# Mutations in a minibinder against RlpA

The starting design was a helical minibinder of 65 residues, set against the endolytic peptidoglycan transglycosylase RlpA from Sphingomonadales through its first, third and fourth helices. All structures and binding changes described here were computed, and none was measured.

Target sequence: MRRAPTIRWTSMGVAALMLSACAGGNFRPVSDTPVRIGQPYSVRGVTYVPAAAPAYDALGYASWYGNESGNRTANGEKFHAGWITAAHTTLPLPTYVEVTALDSGRRILVRVNDRGPFLRGRIIDLSRGAAEELGIRAQGHAPVRVRRVEPSEKDRKRLRSGKPAAALPRVPERELQQLRTQLAQGR

Starting binder: LDNVNPDLVHDPDDVYDVLMLSQNDEIVRRLIERNPETIEQMLEFLQAPSPLAAQRARERVEELQ

Predicted structure:
Amino acid sequence: MRRAPTIRWTSMGVAALMLSACAGGNFRPVSDTPVRIGQPYSVRGVTYVPAAAPAYDALGYASWYGNESGNRTANGEKFHAGWITAAHTTLPLPTYVEVTALDSGRRILVRVNDRGPFLRGRIIDLSRGAAEELGIRAQGHAPVRVRRVEPSEKDRKRLRSGKPAAALPRVPERELQQLRTQLAQGR
Amino acid sequence: LDNVNPDLVHDPDDVYDVLMLSQNDEIVRRLIERNPETIEQMLEFLQAPSPLAAQRARERVEELQ
């Protein structure tokens, strides 16, 4: 077997990968690697600067979006409205976050795979499935804490297949009151 | 957002927030009618950062025309 076909074979292999990446309408596999940070970008005159942010922990408001599955998220995956995913303007894609509803103390793990919401006063935009799991679907928006986490591989695997991660204990009311006060004072 | 006067919304950032967040369909419909160029530019700018966000905004506009 000659090595000269190896160069063409290698080129065909690279070309196949490039064709797969360049074949518009194809979805990237749901995978935690590679993690994509991305370059700064602007929407409506606002510049967003994606960053690693390994200690990300923020208070703000969540909304939720989309009954419709089937389009591409910012990291190239198919959007599944019933899965437990979210959009964030600057976290790496994918990033896993713990989202805490400050009204109820419920907490869930969510896989960030998209950019947005690009709305003033909103720090995260949840899928319908995530909003259902967090118990905020009927409200339309809710005060939340969003904290970057590194879940177990078992939990990551469940989230990558549309299943909830392991249940988390609720946050005690004393802590929720402190967080709500901090949110109101921090705007 | 559900009580804004759509005739007085001129800031493109406010147009997008009202479009996507208001639950008052009449206000949103009037906003779309009065701001077609701003909405078209918004849809173009959303596409690169998030095809899904651009699709959602487009669907919102189409729903209320």

Helix 1 paired its aspartates with the target's Arg44 and Arg120, and gathered Tyr16, Met20 and Leu21 around the target's Leu119. Helix 3 lay across RlpA's Tyr41, Arg44 and Phe118. Helix 4 reached a neighbouring patch of the target, where Tyr65 and Phe79 offered aromatic surface and Asn71 and the Arg72 backbone offered hydrogen bonds. Each mutant was made from, and compared with, the best design up to that point, called the template.

## R56M

Arg56, in binder helix 4, rested against the target's Tyr65. Replacing it with methionine was expected to reduce affinity, so the starting design remained the template. The mutant could not be placed reliably on RlpA, which left no new contacts to interpret. Methionine keeps a long, flexible chain, so the missing positive charge may have mattered.

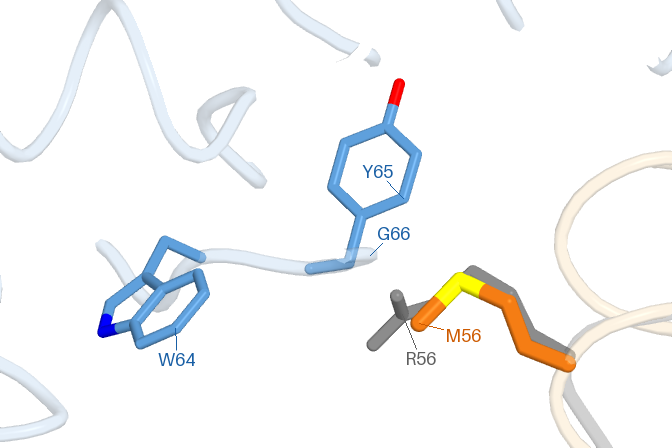
R56M laid onto the template's pose, with the old side chain gray, the new one orange, and target residues Trp64, Tyr65 and Gly66 blue. The close-ups each come from a single predicted structure, whose polar contacts are dashed; the text goes by what most predictions agree on, which may be fewer bonds.

## P49V

At the end of binder helix 3, valine replaced Pro49, which touched the target's Tyr41 and Phe118. This mutant was expected to be a much stronger binder and became the template.

Val49 kept Tyr41 and met the target's Arg115 in place of Phe118. Elsewhere, binder residues Pro12, Asp17 and Leu46 gained contact with RlpA's Arg44, Arg120 and Val43, respectively. The binder's Ser50 left Arg115, and its Asp13 backbone lost a hydrogen bond to Arg44. Proline restricts the backbone and lacks an amide hydrogen, so removing it may have let the binder settle differently.

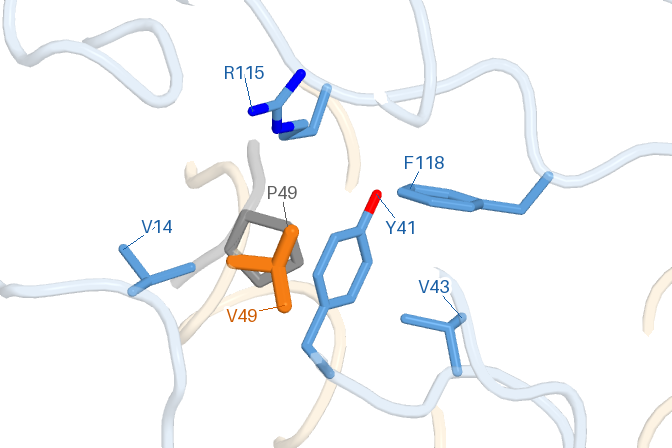
P49V near target residues Tyr41, Val43, Arg115 and Phe118, with the old binder laid onto the new pose.

## D13V

In the new template, Asp13 of helix 1 formed salt bridges with the target's Arg44 and Arg120, touched Val46, and shared a hydrogen bond between its backbone and that of Arg44. Valine here was expected to enhance affinity, and it was carried forward.

Val13 lay against Arg44 and hydrogen-bonded to it through the binder backbone, while the binder's Asp17 lost its packing against Arg120. With other acids nearby on the helix, the charge at position 13 was perhaps less useful than a nonpolar surface against the arginine.

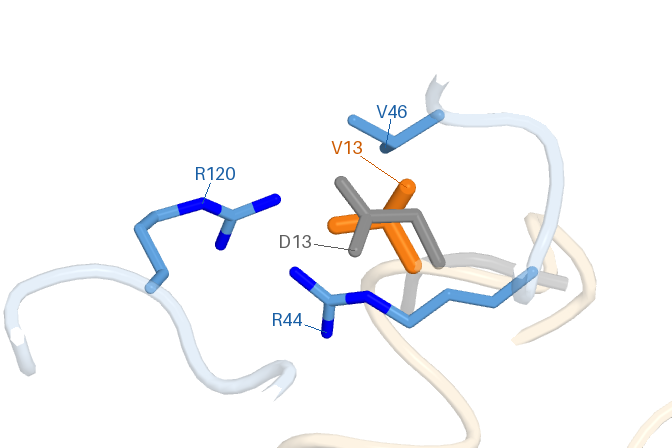
D13V with target residues Arg44, Val46 and Arg120.

## L52I

Leu52 of binder helix 4 nestled against the target's Tyr65 and Phe79, its backbone hydrogen-bonded to that of Arg72. Isoleucine was expected to reduce affinity sharply, and leucine stayed. No dependable binding mode emerged. Branching closer to the backbone may have disturbed the helix in this particular template, though there were no contacts to confirm it.

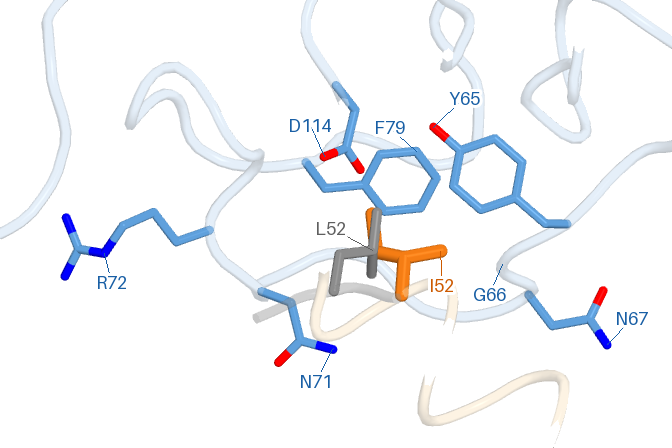
L52I among target residues Tyr65, Arg72, Phe79 and Asp114.

## L21E

Glutamate was put in place of Leu21, a helix 1 residue touching the target's Leu119. The result was expected to be a weaker binder and was set aside. Glu21 still reached Leu119 and added a salt bridge to the target's Arg122. That ion pair probably did not repay the cost of holding a charge against a hydrophobic side chain.

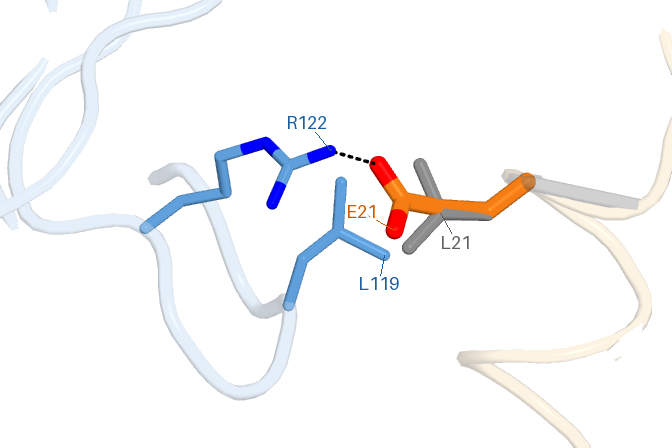
L21E beside target residues Leu119 and Arg122, with the old binder laid onto the new pose.

## Q55I

The binder's Gln55, in helix 4, lay along the target's Asn71 and hydrogen-bonded to it. With isoleucine there, the design was expected to be a far weaker binder, so the template stood. The mutant's position on RlpA was uncertain. An isoleucine side chain cannot hydrogen-bond, and losing that polar pairing was a plausible cause.

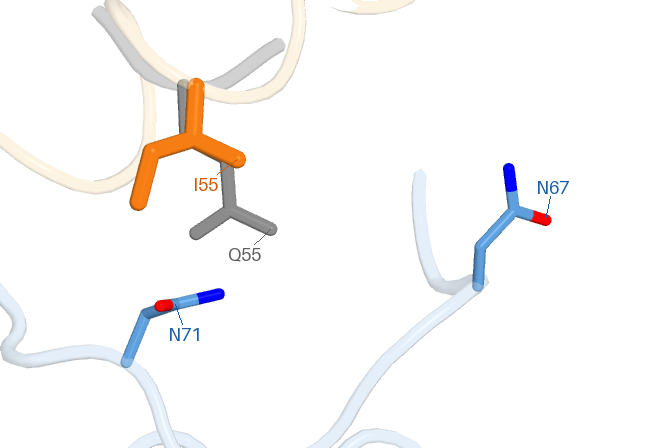
Q55I with target residues Asn67 and Asn71.

## L52Y

Tyrosine replaced the binder's Leu52, the residue seated against the target's Tyr65 and Phe79. This mutation was expected to reduce affinity greatly and was dropped. The complex could not be modelled with confidence, but a long, rigid ring with a polar tip may have been too much for the space leucine filled.

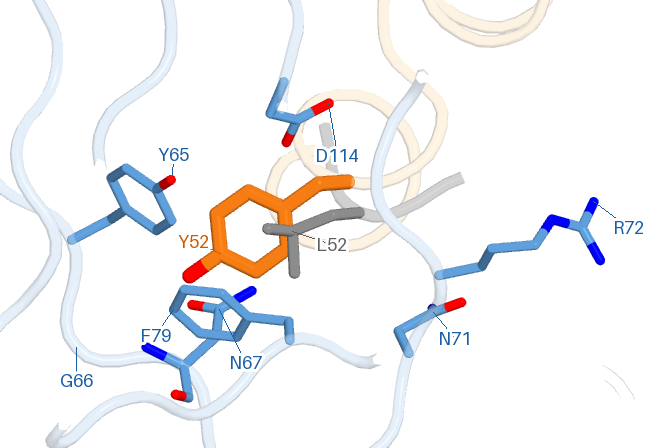
L52Y laid onto the template's pose, near target residues Tyr65, Arg72 and Phe79.

## P51I

Pro51 began binder helix 4 and leaned on the target's Arg72. The isoleucine mutant was expected to be a much weaker binder, and proline was retained. There was no trustworthy pose to inspect. Proline often suits the first turn of a helix, and here it may have set up the neighbouring Leu52 for its backbone hydrogen bond.

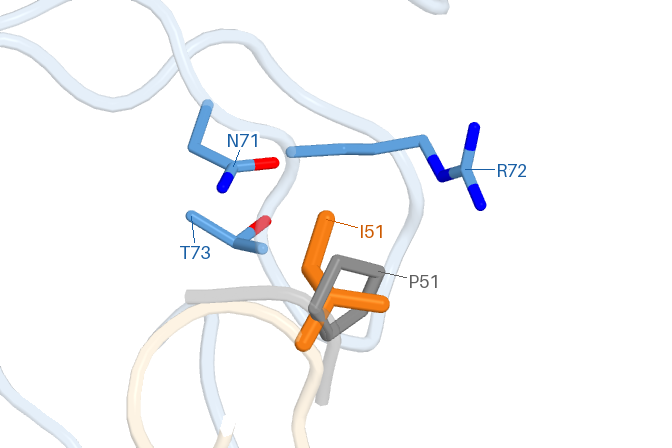
P51I laid onto the template's pose, beside target residues Asn71, Arg72 and Thr73.

## E59D

Further along helix 4, Glu59 only grazed the target's Asn67. Shortening it to aspartate was expected to leave affinity about the same, and the template did not change. Asp59 made equally marginal contact, suggesting that this position contributed little with either acid.

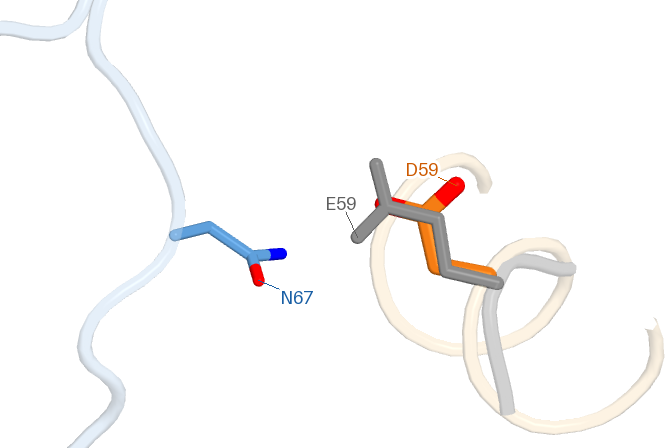
E59D next to target residue Asn67.

## F45E

Phe45, in binder helix 3, made only glancing contact with the target's Ser42. Its mutation to glutamate was expected to enhance affinity, and it joined P49V and D13V in the template.

Glu45 lay against the target's Val43 and accepted a hydrogen bond from the Arg44 backbone. The gain likely came from exchanging a largely unused hydrophobic ring for a side chain with a specific polar partner.

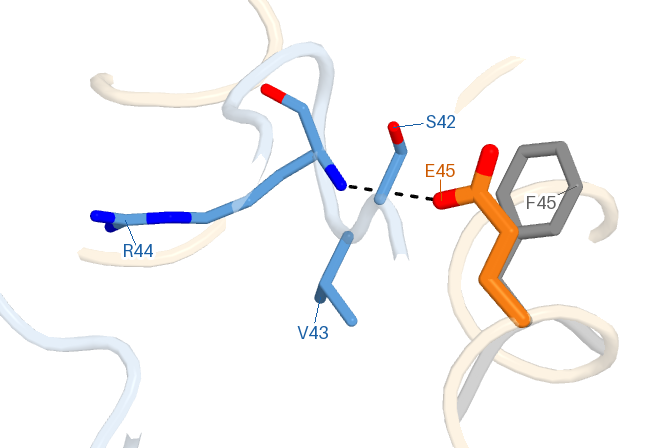
F45E with target residues Ser42, Val43 and Arg44.

## V49I

The binder's Val49, touching the target's Tyr41 and Arg115, was enlarged to isoleucine. No appreciable change in affinity was expected, so valine stayed. Ile49 met the same partners, and its extra carbon apparently found nothing more to do.

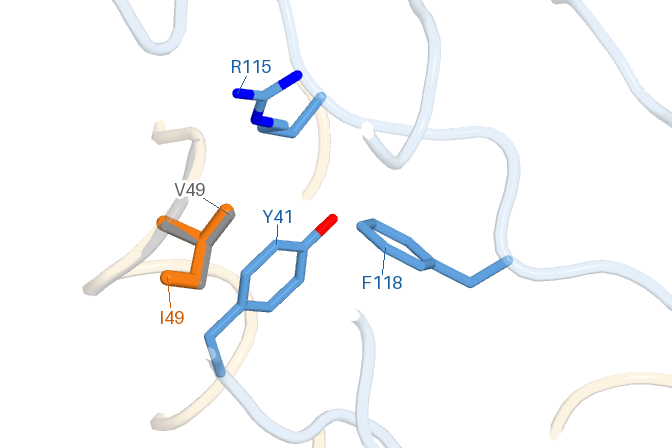
V49I near target residues Tyr41, Arg115 and Phe118.

## V49A

The same valine, against Tyr41 and Arg115 of RlpA, was next trimmed to alanine. This mutant was expected to bind about as well as the template and was not adopted.

Ala49 kept Tyr41 but lost Arg115, and the binder's Asp17 lost its salt bridge to the target's Arg44. Since alanine, valine and isoleucine fared alike, the earlier gain here probably owed more to removing proline than to valine's particular contacts.

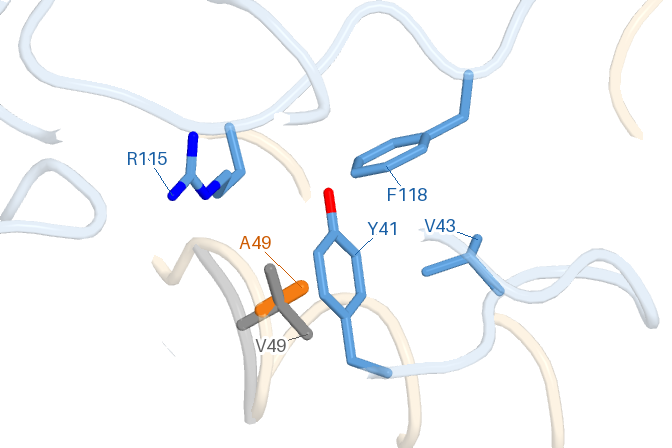
V49A near target residues Tyr41, Val43, Arg115 and Phe118.

## D17Y

Asp17 of binder helix 1 formed salt bridges with the target's Arg44 and Arg120 and a hydrogen bond with the Arg120 backbone. Tyrosine in its place was expected to reduce affinity, and aspartate was kept.

Tyr17 merely brushed the target's Leu119 and Arg120, and the binder's Met20 came away from Leu119. The ring seemed to give up the carboxylate's polar interactions without finding useful packing in return.

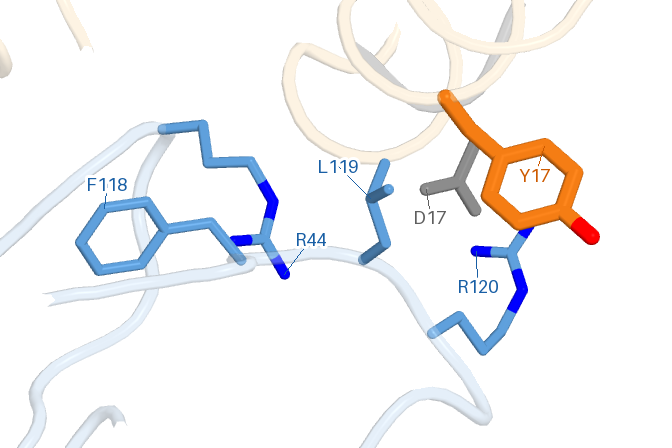
D17Y with target residues Arg44, Phe118, Leu119 and Arg120.

## L52I on the template carrying F45E

Isoleucine again replaced the binder's Leu52, which still contacted the target's Tyr65, Phe79 and Arg72 backbone. This time affinity was expected to be essentially unchanged, and the template kept leucine.

Ile52 touched RlpA's Tyr65, Asn67, Asn71, Arg72, Phe79 and Asp114, and its backbone hydrogen-bonded to Asn67, while the binder's Gln55 lost its packing against Asn71. Only F45E separated this mutant from the earlier L52I, so a better anchored helix 3 may have made the substitution tolerable.

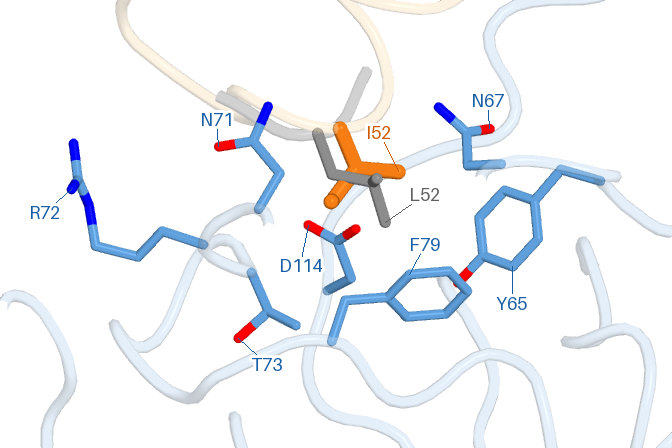
L52I among target residues Tyr65, Asn67, Asn71, Arg72, Phe79 and Asp114.

## D17E

The binder's Asp17, paired with the target's Arg44 and Arg120, was lengthened to glutamate. A binder of similar strength was expected, and the template stood.

Glu17 lost the salt bridges but kept the hydrogen bond to the Arg120 backbone and lay against the target's Leu119 and Arg120. The binder's Met20 again left Leu119. The contrast with tyrosine suggested that the backbone hydrogen bond mattered more than the salt bridges, although the new packing may also have compensated.

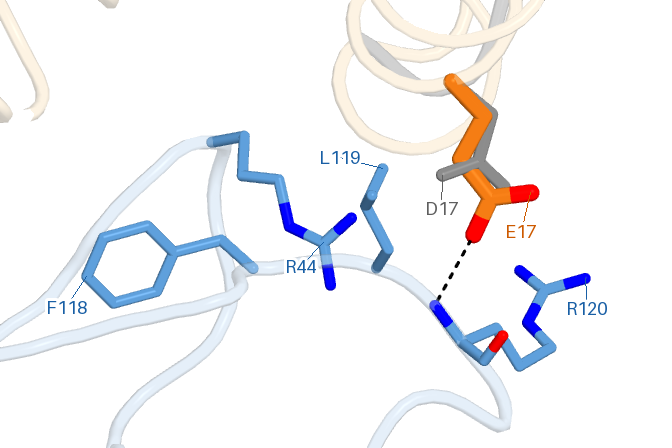
D17E with target residues Arg44, Phe118, Leu119 and Arg120.

## D13V/F45E/P49V

The best design carried D13V/F45E/P49V. It was expected to be a much stronger binder than the start, and its interface was predicted with confidence.

Final binder: LDNVNPDLVHDPVDVYDVLMLSQNDEIVRRLIERNPETIEQMLEELQAVSPLAAQRARERVEELQ

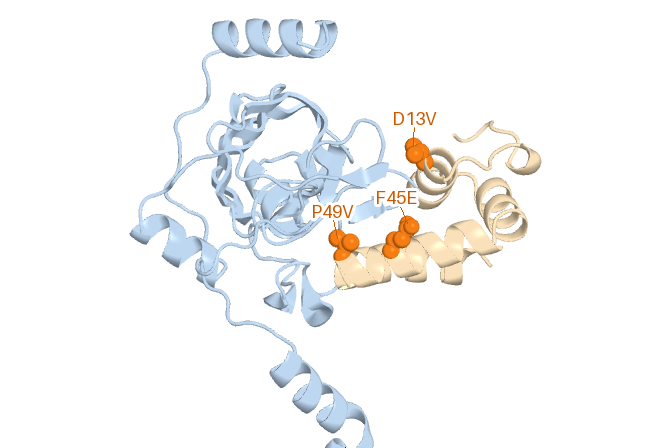
The final complex, with the target pale blue, the binder pale orange, and the side chains changed by D13V/F45E/P49V as orange spheres.

On binder helix 1, the predictions favored valine at 13 against the target's Arg44, an acid at 17 reaching the Arg120 backbone, and leucine at 21 against Leu119. On helix 3, they favored glutamate at 45 for the target's Arg44 backbone and a small or branched aliphatic residue at 49 against Tyr41.

On helix 4, they favored the original residues: Pro51 against the target's Arg72, Leu52 against Tyr65 and Phe79, and Gln55 paired with Asn71. The same held for the binder's Arg56, which in the final complex touched RlpA's Tyr65 and Asn67 and formed a salt bridge with Asp125.

The predictions argued against tyrosine at binder positions 17 or 52, glutamate at 21, proline at 49, isoleucine at 51 or 55, and methionine at 56. Isoleucine at 52 was tolerated only alongside Glu45, a reminder that a mutation's predicted effect can depend on its template.